Design review of a minibinder against Trichoplax cytochrome b-c1 complex subunit 7

The target was cytochrome b-c1 complex subunit 7 from Trichoplax, with this sequence: MANKVVKGAEIARQLPLSRRIFAAVAEWWQNASGYRKYGLKREDLLNDEIPNIAEALRRLPEDEYMARQWRIKRALDCSLKNTYLPREEWTKVEDDKFYLKPYLDLVEKEKTERKSFDNQ

The starting design was this 90-residue minibinder: SPNVPSHEIADRVEQLSREILKAGIELIILVAKAEARGPEFSPEDKKEIKKKSRELIELLDEYFKYVSLPVITGALKILKQILLDFIENN

Structure prediction before any mutation:
Amino acid sequence: MANKVVKGAEIARQLPLSRRIFAAVAEWWQNASGYRKYGLKREDLLNDEIPNIAEALRRLPEDEYMARQWRIKRALDCSLKNTYLPREEWTKVEDDKFYLKPYLDLVEKEKTERKSFDNQ
Amino acid sequence: SPNVPSHEIADRVEQLSREILKAGIELIILVAKAEARGPEFSPEDKKEIKKKSRELIELLDEYFKYVSLPVITGALKILKQILLDFIENN
């Protein structure tokens, strides 16, 4: 079966400006809406340099953190090869849980409690 | 507060994605109409295309603060360069 990723933004370079913009927007939208074809979960996309994300990741159980890192590495490999995963390896919708959210909520609650205390 | 931190960040990314898609489509239409008017962009079309390009670039830069994976951002980095090139050369 064909798993080839079409890199429209690169291919369209010689076209009229409107077509070049379209190709880039379409490729981006395909990847952003289709991140599961790379084996990613929604929260894998979040920038880990954001302080609250970084702290939540530090609190994540080691096995979950290592699984996240493996998903990201696998997605990078797919992207470099211009291919998707085999369909049975795509992230299923039911498996795409907000695994980081509980920790982000805790981090924010602690910050809010600290600010309230400091304002007394 | 109903403003959950991870929910706010994920919602912000989703909101930015919708804004980028909308601004991108609007720019595509604007440019396509300008292309249909003749072989060269008019000064008025150049001005409007540059304005909308700068607005889209601002959205892209905000998006890049929250999303860093190359598989997702790569096409937008190319888009940003296309827009910057137009602004510089027109």
């Amino acid at each position: 079966m064909a798993n080839k990723v079409v890199k429209g933004a690169e291919i369209a370079r010689q076209l009229p400006l409107s077509r070049r913009i379209f190709a880039a927007v379409a490729e981006w939208w395909q990847n952003a809406s289709g991140y599961r074809k790379y084996g990613l979960k929604r929260e894998d996309l979040l920038n880990d340099e954001i302080p609250n994300i970084a702290e939540a990741l530090r609190r994540l159980p080691e096995d979950e953190y290592m699984a996240r890192q493996w998903r990201i590495k696998r997605a990078l490999d797919c992207s470099l090869k211009n291919t998707y995963l085999p369909r049975e390896e795509w992230t299923k919708v039911e498996d795409d849980k907000f695994y980081l959210k509980p920790y982000l909520d805790l981090v924010e609650k602690e910050k809010t409690e600290r600010k309230s205390f400091d304002n007394q | 507060s109903p403003n959950v931190p991870s929910h706010e960040i994920a919602d912000r990314v989703e909101q930015l994605s919708r804004e980028i898609l909308k601004a991108g489509i609007e720019l595509i239409i604007l440019v396509a109409k300008a292309e249909a008017r003749g072989p060269e962009f008019s000064p008025e079309d150049k001005k409007e295309i540059k304005k909308k390009s700068r607005e889209l670039i601002e959205l892209l830069d905000e998006y890049f603060k929250y999303v860093s994976l190359p598989v997702i951002t790569g096409a937008l980095k190319i888009l940003k360069q296309i827009l910057l090139d137009f602004i510089e050369n027109n």

All structures and outcomes here are computed predictions, and none has been tested by experiment.

The first mutant carried Val71Ile, in the binder's third helix. Val71 lay against the target's Tyr38 and Ser79, and its backbone hydrogen-bonded to the target's Asn31. The predicted binding call for Val71Ile was no change. Isoleucine kept the same partners, so its extra carbon apparently found nothing new to cover. The starting design remained the best design so far.

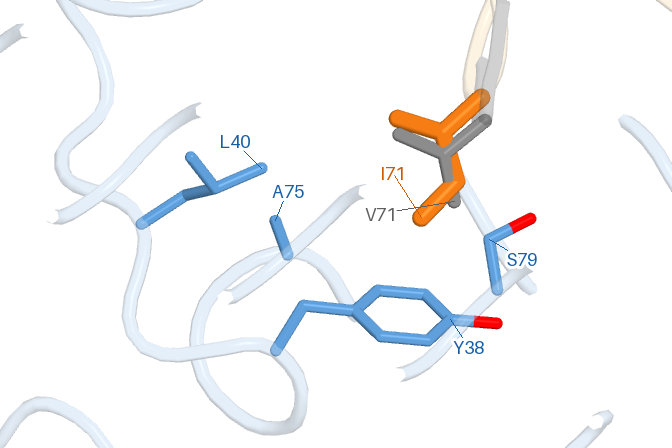
Val71Ile near the target's Tyr38, Leu40, Ala75 and Ser79, with the old side chain gray, the new one orange and target residues blue. Here and below, any dashes link polar atoms that lie close in one sampled model; the discussion ignores those that don't recur across predictions.

Ile28Met changed a first-helix residue that rested on the target's Ile21 and Phe22. With this swap, modelled binding appeared unaffected. Methionine kept Phe22 but traded Ile21 for Ser18, while the binder's Ile25 also reached Phe22. One hydrophobic arrangement seems to have replaced another of similar worth, and Ile28 stayed.

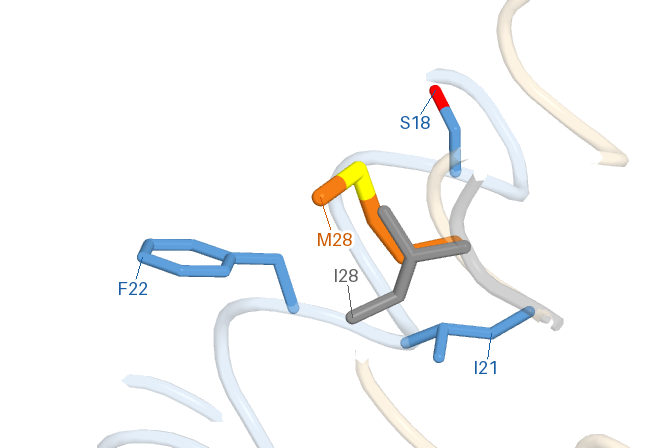
Ile28Met beside the target's Ser18, Ile21 and Phe22.

Glu35Asp shortened a first-helix side chain that hydrogen-bonded to the backbone of the target's Leu17 and Ser18 and to the Ser18 side chain. The prediction flagged it as possibly neutral for affinity. Aspartate lost those bonds and only grazed Pro16 and Ser18. Exposed hydrogen bonds compete with water, which may explain why losing them cost so little. The swap was not kept.

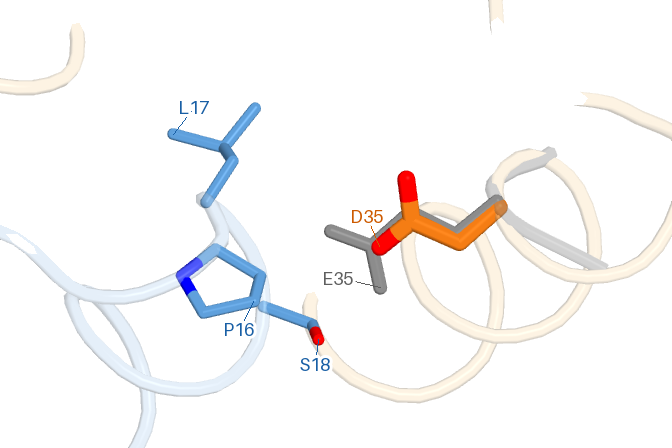
Glu35Asp beside the target's Pro16, Leu17 and Ser18.

Leu69Tyr fell in the loop before the binder's third helix, where leucine nestled against the target's Leu40 and Leu45. Assessed in the model, this mutant underperformed the best design so far. Tyrosine kept Leu40 but left Leu45, reaching the target's Ala75 and hydrogen-bonding to the backbone of the target's Leu76. The binder's Val71 gained contact with the target's Asn31, while its Ile78 lost the target's Ala9. The large ring probably fitted this hydrophobic site poorly despite the new bond, and the swap was dropped.

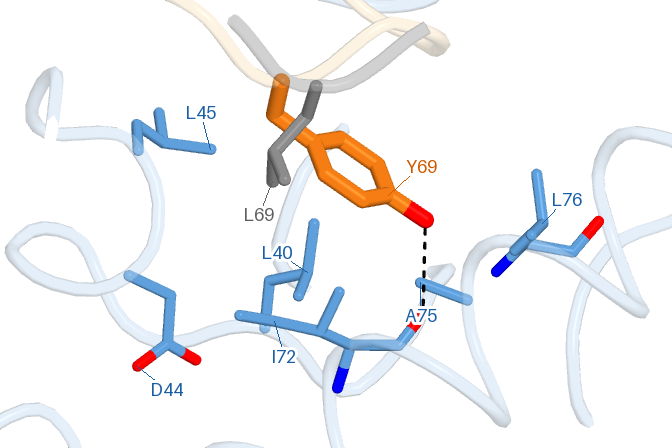
Leu69Tyr among the target's Leu40, Leu45, Ala75 and Leu76.

Leu69Val put a smaller residue at the same contact with the target's Leu40 and Leu45. This mutant was predicted to engage the target about as tightly as the best design so far. Valine held Leu45 and gave up Leu40, and the binder's Ser68 gained a backbone-to-backbone hydrogen bond with Leu45. Together with the tyrosine result, this suggested that an aliphatic residue touching Leu45 suited the position. Leu69 was retained.

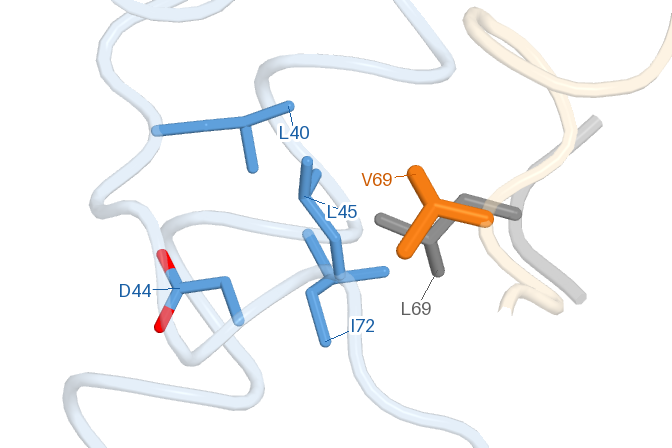
Leu69Val near the target's Leu40, Asp44, Leu45 and Ile72.

Glu14Asp altered a first-helix residue that had no lasting contact with the target. The computed binding call was a gain. Aspartate formed a salt bridge with the target's Arg42. The charge was unchanged, so the shorter, less flexible side chain probably placed its carboxylate better. This mutant became the best design so far.

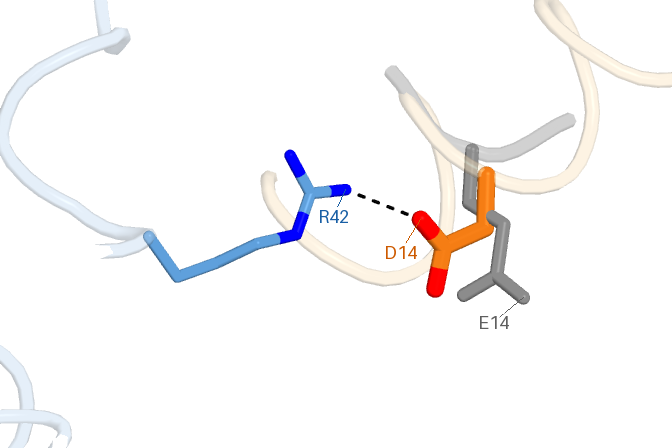
Glu14Asp beside the target's Arg42.

Asp14Pro then replaced the residue making that salt bridge to the target's Arg42. In the presence of proline, predicted binding appeared greatly diminished. Pro14 made no stable contact, and the binder's N-terminal loop rearranged: Ser6 left the target's Asn52 and lost a hydrogen bond to Glu108, moving to Leu104 and Asp105, while Pro5 settled against Glu108. Proline lacks both the charge and the backbone NH that a helix uses, so it likely distorted the helix as well as removing the bridge. Asp14 stayed.

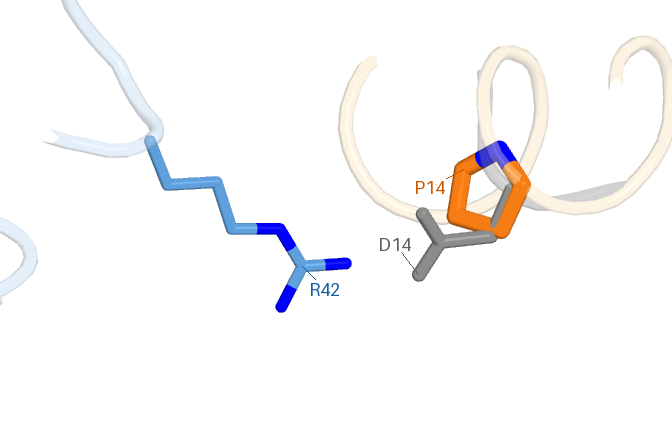
Asp14Pro beside the target's Arg42.

Leu76Tyr changed a third-helix residue of the binder that lay on the target's Trp28. The model flagged a possible affinity loss. Tyrosine found no consistent partner on the target. The binder's Tyr63 lost its hydrogen bond to Trp28, and its Ile72 and Ile9 lost the target's Ala32 and Ile53. New contacts, including the binder's Phe64 with Trp28 and Leu79 with Val25, did not compensate. The ring was probably too bulky for the close packing around the tryptophan, and the swap was discarded.

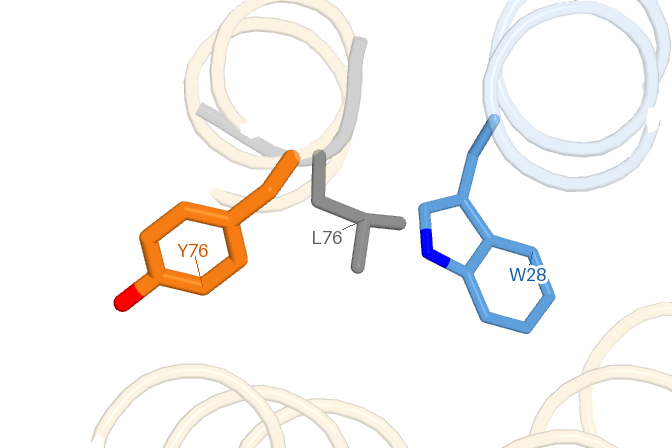
Leu76Tyr beside the target's Trp28.

His7Asn lay in the binder's N-terminal loop, where histidine only brushed the target's Leu104, Asp105 and Glu108. When assessed, the mutant was predicted to outperform the best design so far. Asparagine hydrogen-bonded to the target's Glu43 and made firmer contact with Leu104, although the binder's Ser6 lost its hydrogen bond to Asn52. A compact amide that can donate hydrogen bonds plausibly suited this acidic surface. Asn7 joined Asp14 in the best design so far.

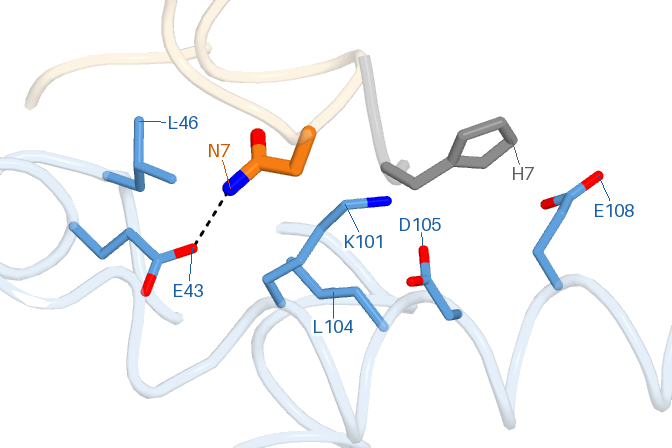
His7Asn near the target's Glu43, Leu104, Asp105 and Glu108.

Ser68Leu enlarged a binder loop residue that leaned on the target's Asn47. The binder bearing it was expected to bind about as tightly as the best design so far. Leucine likewise touched just Asn47, a polar neighbor that presumably offered little reward for added hydrophobic bulk. Ser68 was kept.

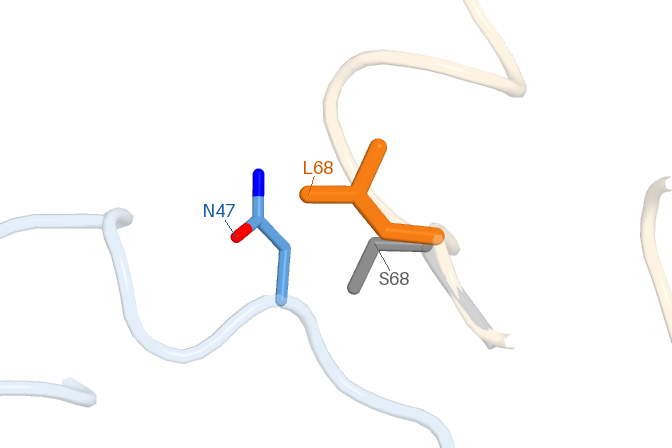
Ser68Leu beside the target's Asn47.

Ala10Leu lengthened a first-helix residue that sat at the edge of contact with the target's Arg42 and Leu46. The predicted binding call was no change. Leucine settled against Arg42, Leu46 and Phe98, and the binder's Ser6 picked up Leu104. The contacts do not explain why this extra packing brought no benefit. The swap was not carried forward.

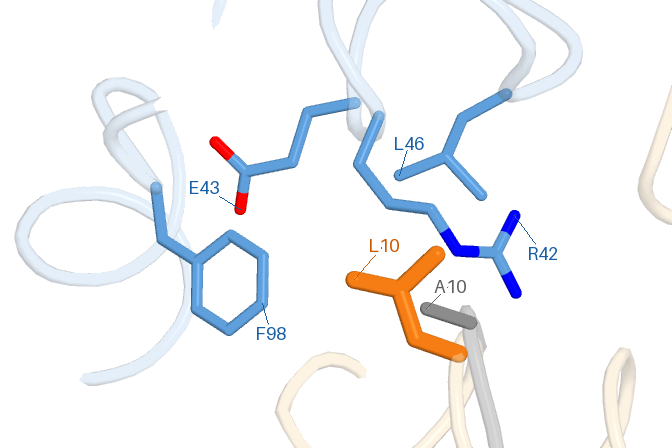
Ala10Leu among the target's Arg42, Glu43, Leu46 and Phe98.

Lys65Glu reversed a charge in the binder's second helix, at a residue whose backbone hydrogen-bonded to the target's Asn47. With glutamate present, modelled binding appeared enhanced. The bond to Asn47 persisted, the binder's Ser68 gained a backbone-to-backbone bond with the target's Leu45, and its Ile9 lost Ile53. The new side chain had no target partner, so the contacts leave the gain largely unexplained, though the loop may have settled better. Glu65 joined Asn7 and Asp14 in the best design so far.

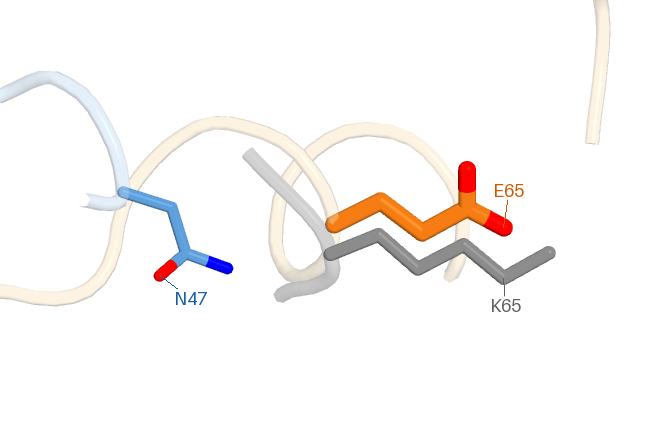
Lys65Glu beside the target's Asn47.

Ser68Pro replaced the serine that now both touched the target's Asn47 and shared a backbone hydrogen bond with Leu45. The computed flag was for little or no effect on affinity. Proline kept Asn47 but lost the bond, and the binder's Ser6 gained contact with the target's Asn52. Either a stiffer loop offset the loss or the bond was worth little, which would also weaken it as an explanation for Lys65Glu. Ser68 stayed.

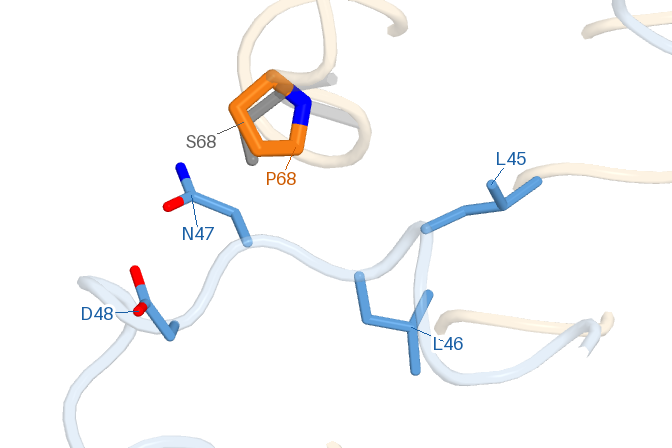
Ser68Pro along the target's Leu45, Leu46, Asn47 and Asp48.

Ala32Val changed a first-helix residue that made only glancing contact with the target's Ser18. Assessed computationally, the mutant performed like the best design so far. Valine came no more firmly against Ser18, and the binder's Ile78 lost the target's Ala9. The position seemed too peripheral for a small increase in size to matter, and alanine was retained.

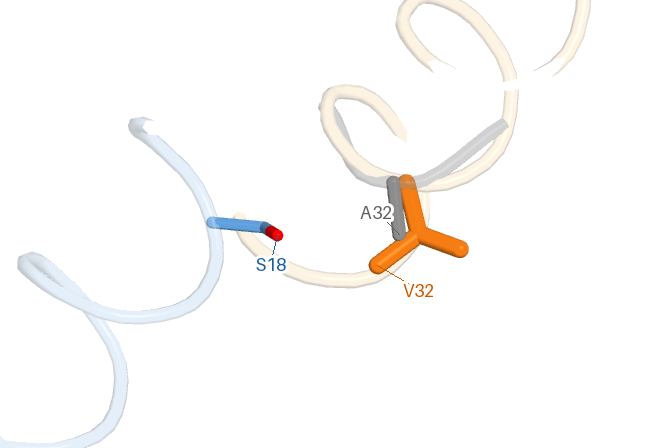
Ala32Val beside the target's Ser18.

Asn7Phe returned to the binder's N-terminal loop. In the best design so far, Asn7 now lay against the target's Leu104, Asp105 and Glu108, hydrogen-bonding to Asp105 instead of Glu43. The mutant was predicted to engage the target less tightly than that design. Phenylalanine touched only Glu108, and the binder's Ser6 lost its backbone bond to Glu108 while gaining contact with Asn52. As histidine had also trailed asparagine, this acidic patch appeared to prefer a small polar side chain to a ring. Asn7 was kept.

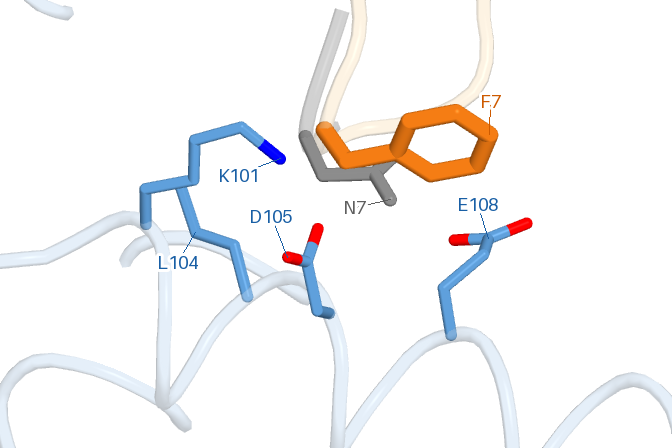
Asn7Phe near the target's Lys101, Leu104, Asp105 and Glu108.

Leu83Phe enlarged a third-helix residue that rested on the target's Ile21. The modelled binding call was no change. Phenylalanine still covered Ile21; the binder's Val31 gained that same partner as its Leu27 lost it, and its Leu79 reached the target's Val25. The hydrophobic patch apparently absorbed the ring by repacking, with no net benefit. Leu83 stayed.

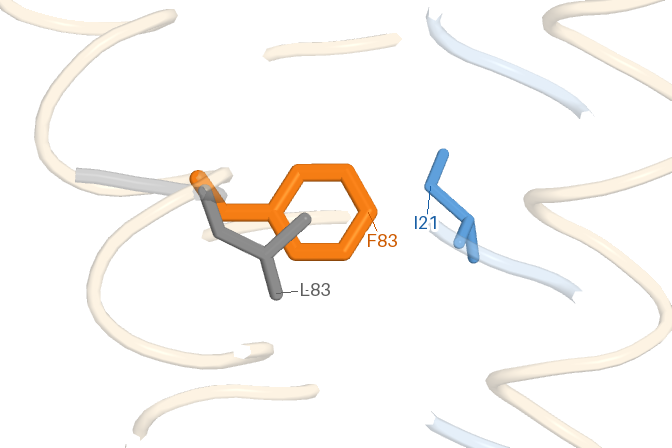
Leu83Phe beside the target's Ile21.

Glu35Phe removed the binder carboxylate that hydrogen-bonded to the target's Leu17 and Ser18. In its presence, predicted binding appeared unaffected. Phenylalanine made no persistent contact with the target. Since aspartate had also shed these bonds without penalty, they probably contributed little. The swap was not adopted.

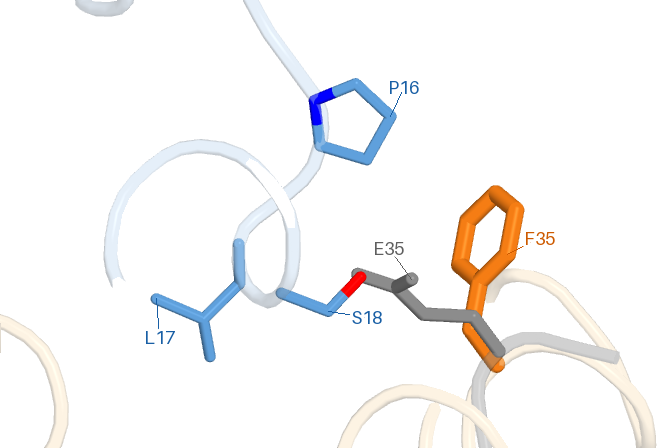
Glu35Phe near the target's Pro16, Leu17 and Ser18.

Asp11Gly stripped the side chain from a first-helix residue with no regular target contact. The prediction flagged it as possibly making no difference to affinity. Glycine had no stable partner either. It tends to weaken helices, but this position seemed to tolerate it. Asp11 was retained.

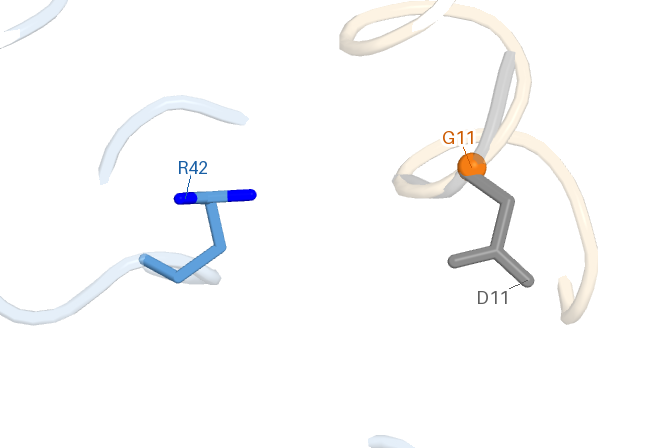
Asp11Gly near the target's Arg42.

The best design overall carried His7Asn, Glu14Asp and Lys65Glu. It was predicted to bind far better than the start, with a confidently modelled interface, and had this sequence: SPNVPSNEIADRVDQLSREILKAGIELIILVAKAEARGPEFSPEDKKEIKKKSRELIELLDEYFEYVSLPVITGALKILKQILLDFIENN

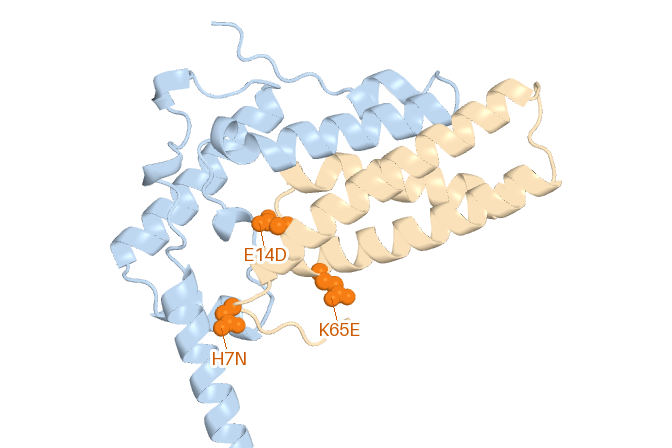
The whole final complex, with the target pale blue, the binder pale orange and the side chains changed by His7Asn, Glu14Asp and Lys65Glu as orange spheres.

Against this target, the predictions favor keeping a broad hydrophobic core and refining the polar residues around it. In the final model, the target's Trp28 was enclosed by the binder's Ser17, Ile20, Tyr63, Ala75 and Leu76. The target's Leu17, Ile21 and Phe22 were covered by the binder's Leu27, Ile28, Val31, Phe41, Leu79, Leu83 and Phe86, and the binder's Leu69, Val71 and Ile72 met the surface around the target's Tyr38, Leu40 and Leu45. Most of these positions were never varied, so their importance is inferred from contacts. Among those tested, the models favor leucine at binder position 76 and leucine or valine at 69, and they accept methionine at 28, isoleucine at 71 and phenylalanine at 83 without gain.

At the edges, the predictions favor aspartate at binder position 14 to pair with the target's Arg42, and a small hydrogen-bond donor such as asparagine at 7, facing the acidic surface around the target's Asp105 and Glu108. They also prefer glutamate to lysine at 65, for unclear reasons, with the backbone of binder residues 65 and 66 bonded to the target's Asn47. The swaps tried at binder positions 10, 11, 32, 35 and 68 made little predicted difference, even when they added packing or removed hydrogen bonds. The predictions argue against tyrosine at 69 or 76, phenylalanine at 7 and, most strongly, proline in the first helix at 14.